User: The target is a CBS domain-containing protein from Bacillota: MNISFFLTPKKDVVCGLVTSTMRQIIEKMEYHRYTAIPLLDEEGKYVGTITEGDLLWKLKADNCYDSKKLENISLRDVPRHITNVPVSIEANIEDLILASTTQNFVPVVDDQGIFIGIIKRSDIITYCYQLIEGQGLMGKKTSLRAGA

The starting design is a 94-residue minibinder: SREERYKRVKKLFEGLSKEEIEELRNALKPFAEKVKKAKEEDIENLKELFAEQIKKQDIRKFSDNAKLVILFMIAALPRRDIEQLKIMAEFILQ

Co-folded model of the target and the binder:
């Protein structure tokens, strides 16, 4: 099975750039209610994940709560503690499932490391339900005869 | 390879709590016991048994991690990967 079936493409993904400011990302993550987003470099390569925790600890470390000062801090300068592990667009479904056991989303990259998009754990789990239904395991009359 | 299958399955089950493994065992014990003794030619019978066992469950009540293991098993059935299924059965039954 081709994992591109599950893909949320890059154009539909909220990302951070290493050149983005903390203010920009804090506002973006607050608006979208995201706790973690992919971080890309200037070439569009996936370089890691930036989290609310990373931002919080940077604010605490710098003792900086002034929004004007947050315009001067780029994400390149924010230490990251947890990074979602990407899969290749050529990966098999088993590798995707393994990655999703520890990650709410799985970054997808090409063979050059260029970010293509993400796959959400929730979409994989929804597919589990649909696959079972499509194989006749649920929802068919002959499988669940109500002819008591 | 066999070694690669074992590493992948081990990693999958290391992410599960004892309660989540028990959830899978309660749902799939007859299937897992059949898999241990199965050969590749038994795959169609195993698909039918898996379907019967899963139909008895309200899959919405499974934890997300248990659902991912079920999907991992579903991926192996059409590929006829009996070796992977046997490794998974060992982890379920212990």
């Amino acid at each position: 099975m081709n994992i591109s079936f599950f893909l949320t493409p890059k154009k539909d993904v909220v990302c951070g750039l290493v050149t983005s400011t903390m203010r920009q990302i804090i506002e973006k993550m607050e608006y979208h209610r995201y706790t973690a987003i992919p971080l890309l470099d200037e070439e569009g390569k996936y370089v890691g994940t930036i989290t609310e925790g990373d931002l919080l600890w940077k604010l605490k470390a710098d003792n900086c709560y002034d929004s004007k000062k947050l315009e001067n801090i780029s994400l390149r300068d924010v230490p990251r503690h947890i990074t979602n592990v990407p899969v290749s667009i050529e990966a098999n479904i088993e590798d995707l499932i393994l990655a999703s056991t520890t990650q709410n989303f799985v970054p997808v990259v090409d063979d050059q490391g260029i970010f293509i998009g993400i796959i959400k754990r929730s979409d994989i789990i929804t597919y589990c339900y649909q696959l079972i239904e499509g194989q006749g395991l649920m929802g068919k009359k002959t499988s669940l005869r109500a002819g008591a | 390879s066999r070694e690669e299958r074992y590493k992948r399955v081990k990693k999958l089950f290391e992410g599960l709590s004892k309660e989540e493994i028990e959830e899978l065992r309660n749902a799939l014990k007859p299937f897992a016991e059949k898999v241990k003794k199965a050969k590749e030619e038994d795959i169609e019978n195993l698909k039918e048994l898996f379907a019967e066992q899963i139909k008895k469950q309200d899959i919405r009540k499974f934890s997300d991690n248990a659902k991912l293991v079920i999907l991992f098993m579903i991926a192996a059935l059409p590929r006829r990967d009996i070796e992977q299924l046997k490794i998974m059965a060992e982890f379920i039954l212990q």

Where do they meet?

Expert: At a largely helical, hydrophobic patch. Binder helix 4 lies against target I97, T101 and the stretch from R121 to I132. Helix 1 covers target L98, and helix 3 reaches target I132 and L137. All structures and outcomes here are computed, with no experimental confirmation.

User: Binder G15, in helix 1, has no steady contact with the target. Which direction does predicted binding move with G15V?

Expert: Upward, and this mutant becomes the current lead. V15 rests against target T101. Valine probably helps by supplying a small nonpolar surface where glycine has no side chain.

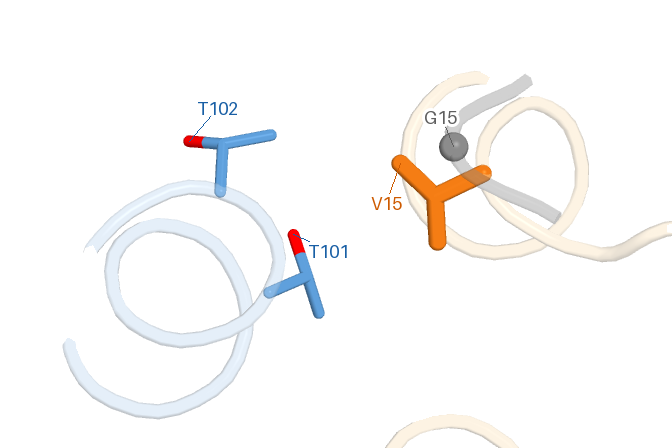
G15V beside target T101 and T102, with the old side chain gray, the new one orange and target residues blue. Throughout, dashed lines are the polar contacts of just the one model drawn; a bond that most other predictions lack is treated as absent in the text.

User: Binder R8 in helix 1 forms a salt bridge with target D95, and L71 in helix 4 touches target I97, Y127 and C128. Is R8E+L71F predicted to bind more tightly or more loosely than the current lead?

Expert: Far more loosely, and no reliable bound arrangement emerges. Glutamate may repel target D95, and phenylalanine may crowd the leucine's space, but their effects cannot be separated.

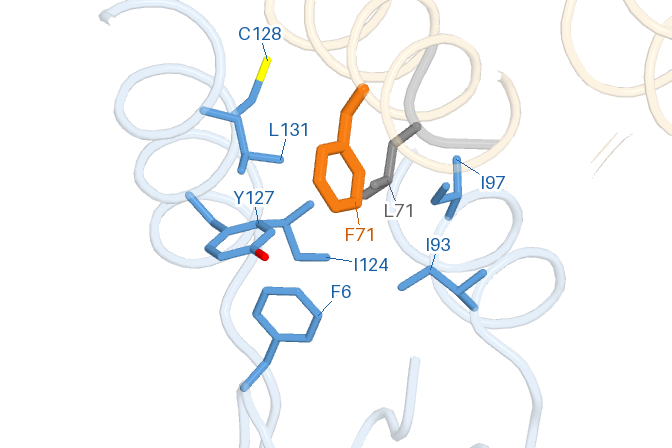
L71F among target residues including I97, Y127 and C128.

User: Binder F72, in helix 4, lies against target E94 and I97. Explain whether F72Y gains or loses predicted affinity.

Expert: It gains predicted affinity and is carried forward. Y72 keeps both partners, while binder L68 adds a contact with target S100. A hydroxyl may suit the polar surroundings of target E94, though no new hydrogen bond appears.

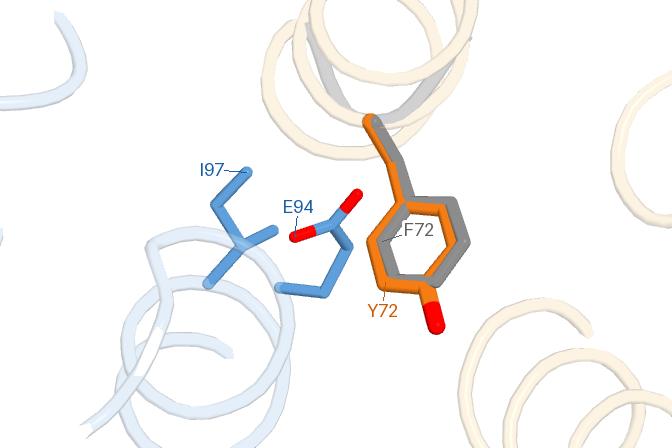
F72Y with target E94 and I97.

User: Binder L68, in helix 4, now touches target I97, S100, T101, I124 and I125. Would L68M be a gain or a loss for modelled binding?

Expert: A loss, so leucine stays. M68 keeps the three isoleucines but leaves target S100 and T101, and binder Q84 loses a hydrogen bond to target E94. Unbranched methionine seems to fill this pocket less well.

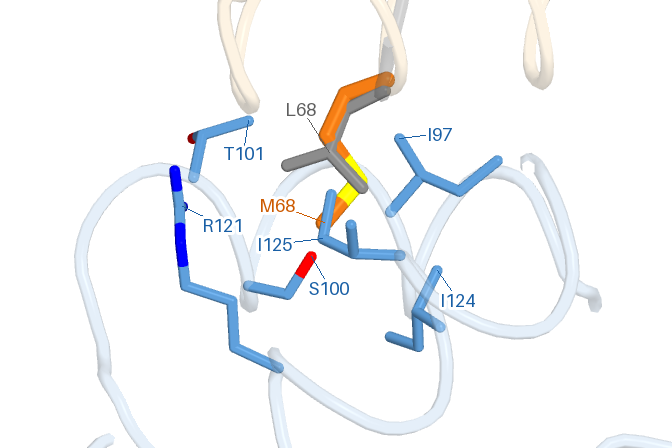
L68M with target I97, S100, T101, I124 and I125.

User: Binder L12, in helix 1, sits against target L98. Which way does computed binding go with L12M?

Expert: Sharply downward, and the mutation is dropped. M12 touches target I97 and T101 as well as L98, while the bond from binder Q84 to target E94 disappears. The contacts hardly explain so large a fall, but leucine's shape may matter more than extra reach.

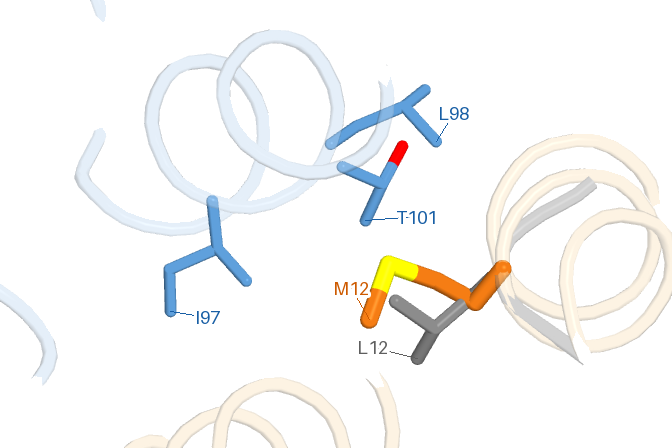
L12M with target I97, L98 and T101.

User: L12E+L68F replaces both binder leucines, one on target L98 and one between target I97 and I125. Is binding expected to be tighter or looser?

Expert: Much looser in the prediction, so neither is kept. The binder sits differently, with E12 grazing target I132 and F68 meeting target M1 and L131. A charge on a hydrophobic patch, an oversized ring, or both could disfavor the original placement.

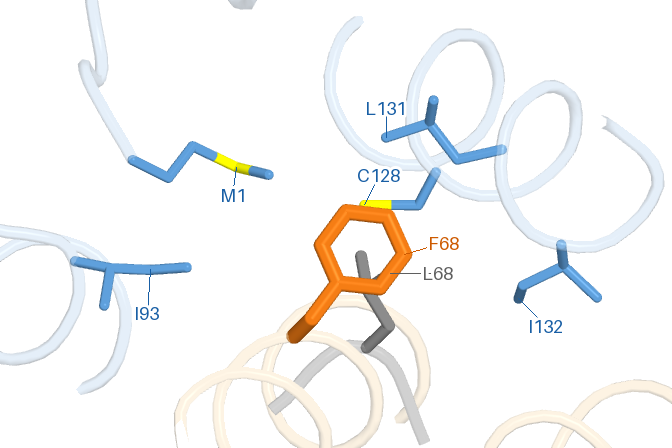
L68F with target M1, L131 and I132, the old binder overlaid on the new pose.

User: Binder V15 rests on target T101. Does V15N gain or lose computed affinity?

Expert: It loses computed affinity, so valine remains. N15 still touches target T101 and even hydrogen-bonds to it, but binder L68 loses target I124, and binder Q84 its bond to target E94. The new bond may not repay the cost of taking an amide out of water.

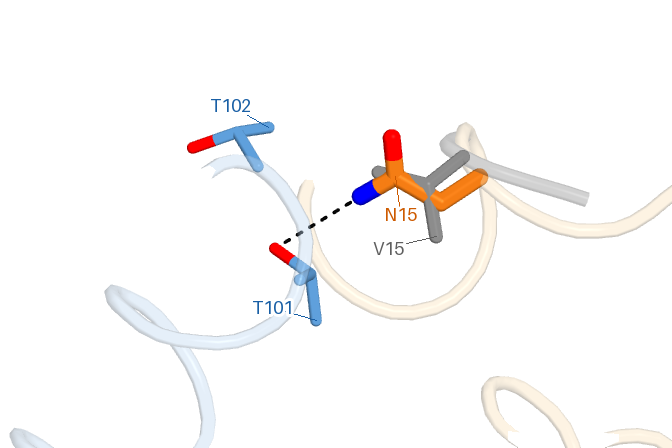
V15N with target T101 and T102.

User: Binder K11, in helix 1, only brushes target L98, while L68 occupies its pocket between target I97 and I125. Would K11M+L68W be a predicted gain or loss?

Expert: A large loss, and the current lead stands. M11 finds no lasting partner. W68 keeps the leucine's contacts and adds target R121, but binder N65 loses its hydrogen bond to that arginine, and binder L71 leaves target I97 and Y127. Tryptophan plausibly wedges its neighbors away, although K11M may contribute.

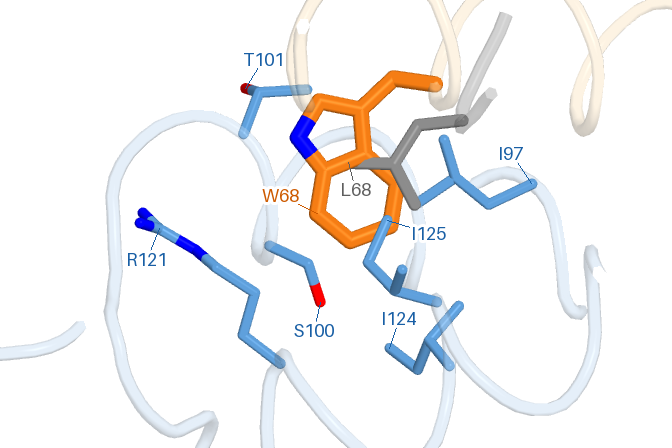
L68W with target I97, T101, R121 and I125.

User: L12V shortens the binder leucine that meets target L98. Where does predicted binding move?

Expert: Steeply down, so L12 is retained. V12 scarcely reaches target L98, and binder R8 loses its contact there too. Since longer methionine also fares badly, this position seems to need leucine's particular length and branching.

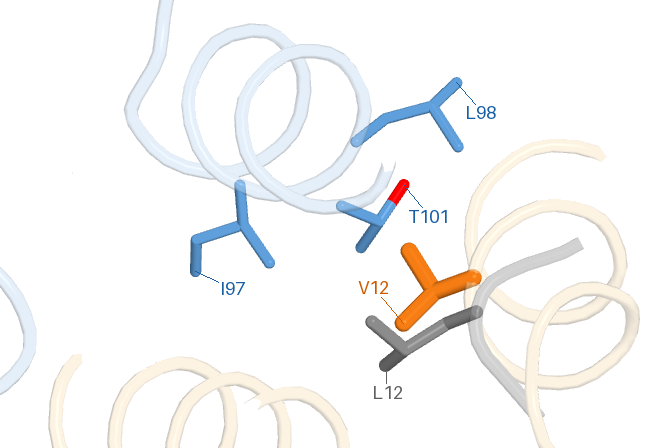
L12V with target I97, L98 and T101.

User: In binder helix 4, K67 touches target I125 and A75 touches target E94. Is K67M+A75I modelled to bind more tightly or more loosely?

Expert: More tightly, by prediction, and both mutations join the current lead. M67 lies against target C128 and Y129, and I75 against target I93. Binder D64 gains a salt bridge to target R121, while binder V15 and N65 reach target T102 and T101, respectively. In exchange, binder R8 and I74 lose target L98 and L131, and N65 its hydrogen bond to target R121. Broader hydrophobic coverage is a likely reason, but neither mutation can be credited alone.

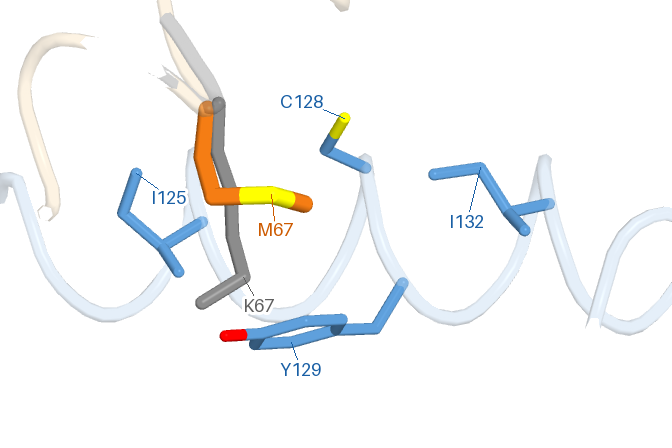
K67M with target I125, C128, Y129 and I132.

User: Binder Q57, in a loop, and P78, in helix 4, make no consistent target contact. Explain whether Q57A+P78K gains or loses expected affinity.

Expert: It gains expected affinity, and both are kept. A57 stays clear of the target, and K78 only skims target L131 and L137. Binder R8 and I74 recover target L98 and L131, and binder I70 meets target C128. Binder K11, V15 and K55 give up target L98, T102 and L137, respectively. Removing proline may let helix 4 settle better, though that change is not tested alone.

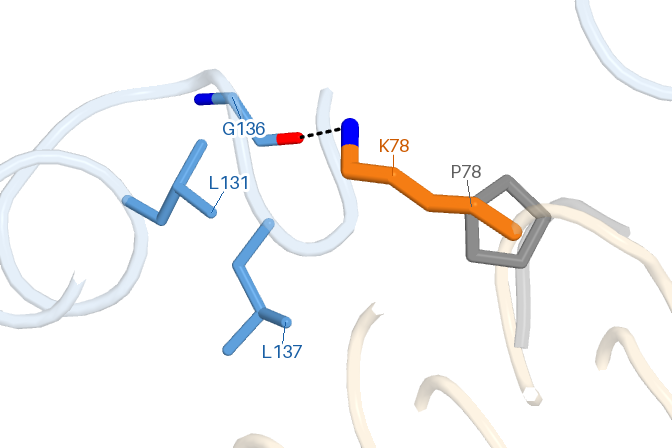
P78K with target L131, G136 and L137, the old binder overlaid on the new pose.

User: In binder helix 3, E44 has no stable target partner and E48 grazes target M138. Would E44D+E48I be a gain or a loss for computed binding?

Expert: Neither one, so the current lead is unchanged. D44 also lacks a partner, and I48 touches target M138 just as lightly. These positions appear too peripheral for the changes to matter.

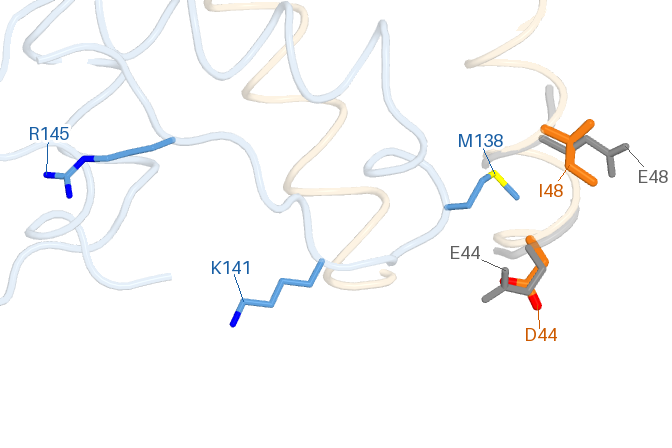
E44D+E48I with target M138, K141 and R145.

User: Binder L68 still contacts target I97, S100, T101, I124 and I125, and K78 skims target L131 and L137. Which direction does modelled binding take with L68I+K78L?

Expert: Far downward, and the mutant is set aside. I68 holds only target T101 and I125, while L78 brushes target T142 and L144. Binder R8 and M67 lose target L98 and C128, although binder K11 regains target L98 and N65 its bond to target R121. Isoleucine branches closer to the backbone and probably underfills the pocket, and K78L may add to the cost.

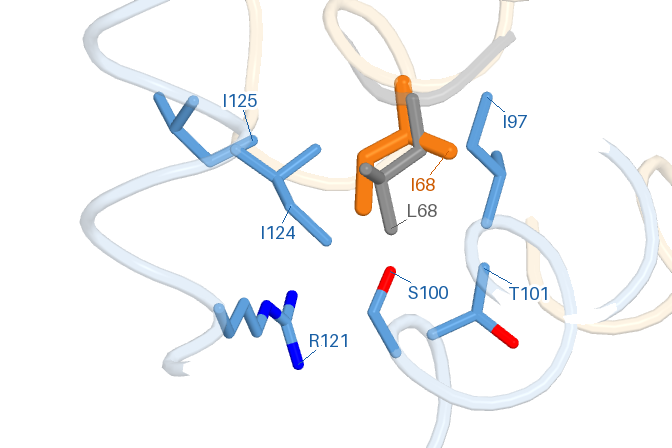
L68I with target I97, S100, T101, I124 and I125.

User: Binder I54, in helix 3, rests on target I132, and binder R60, in a loop, just reaches target Y129. Is I54L+R60S predicted to bind more tightly or more loosely?

Expert: Neither. It is predicted to bind about as well and is not adopted. L54 and S60 keep those same contacts, and binder E48 settles against target M138. This edge seems to accept either branched hydrophobe, with little need for the arginine.

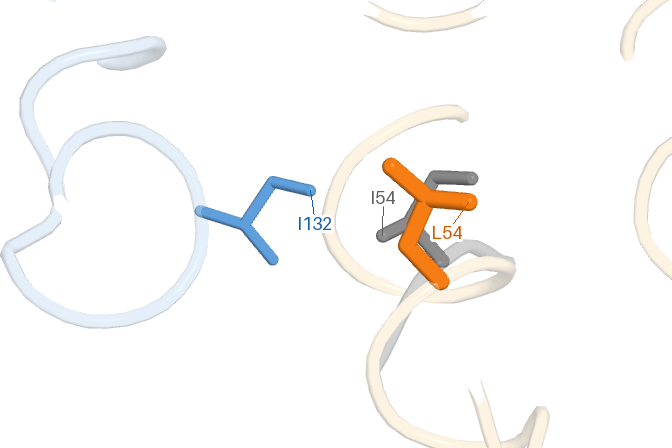
I54L with target I132.

User: Binder Y72 lies against target E94 and I97. Does reverting it with Y72F gain or lose modelled affinity?

Expert: Modelled affinity is roughly conserved, and tyrosine stays. F72 touches the same residues. Tyrosine's earlier advantage may depend on the surrounding sequence, which has since changed, but the contacts do not explain the difference.

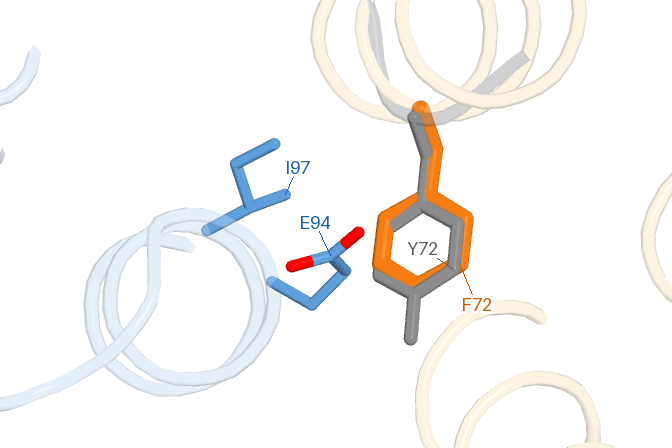
Y72F with target E94 and I97.

User: Binder E44 has no steady partner, and L68 fills the pocket between target I97 and I125. Would E44L+L68I be a gain or a loss in predicted binding?

Expert: A loss, so neither is kept. L44 remains unengaged, and I68 again loses target I97, S100 and I124. That repeated pattern points to L68I as the likely cause, although it is never tried alone.

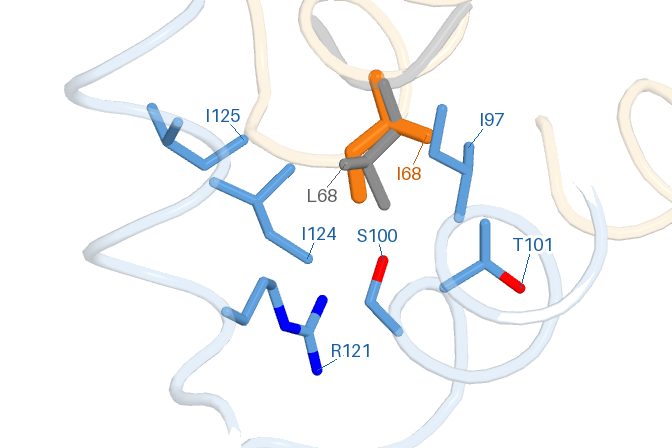
L68I with target I97, S100, T101, R121, I124 and I125.

User: Which design is best overall?

Expert: The one carrying G15V+Q57A+K67M+F72Y+A75I+P78K. It is predicted to bind far better than the start, with a confidently modelled interface.

Its sequence is: SREERYKRVKKLFEVLSKEEIEELRNALKPFAEKVKKAKEEDIENLKELFAEQIKKADIRKFSDNAMLVILYMIIALKRRDIEQLKIMAEFILQ

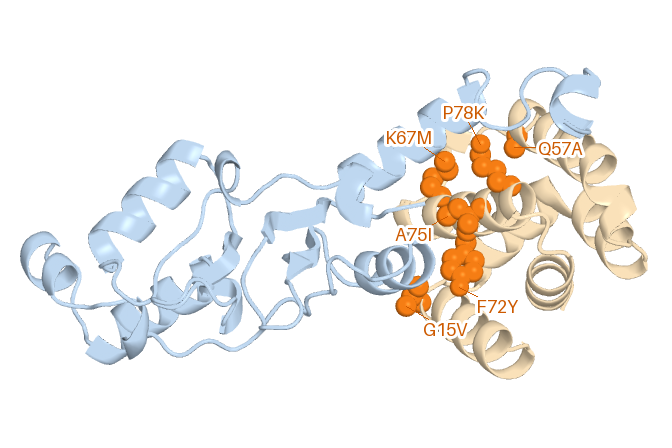
The whole final complex, with the target pale blue, the binder pale orange and side chains that differ from the start as orange spheres.

User: What does this target want from a binder?

Expert: The predictions favor a closely fitted hydrophobic face on helix 4. Leucine at binder position 68 fills the pocket of target I97, S100, T101, I124 and I125, with binder L71 alongside and either tyrosine or phenylalanine at 72. Binder M67 and I75, favored as a pair, extend that face to target C128, Y129 and I93. On helix 1, they favor leucine at 12 against target L98 and a small nonpolar valine at 15 against target T101.

Around this core, binder R8, D64 and R79 pair with the opposite charges of target D95, R121 and E94. Binder A57 and K78 are favored together, perhaps indirectly, while the helix 3 changes appear to matter little.

The predictions argue against reshaping the leucines at 12 and 68, even with similar hydrophobes, and against polar asparagine at 15. They also disfavor reversing the charge at 8 while enlarging 71. An extra contact or hydrogen bond is a poor bargain if it disturbs the packing nearby.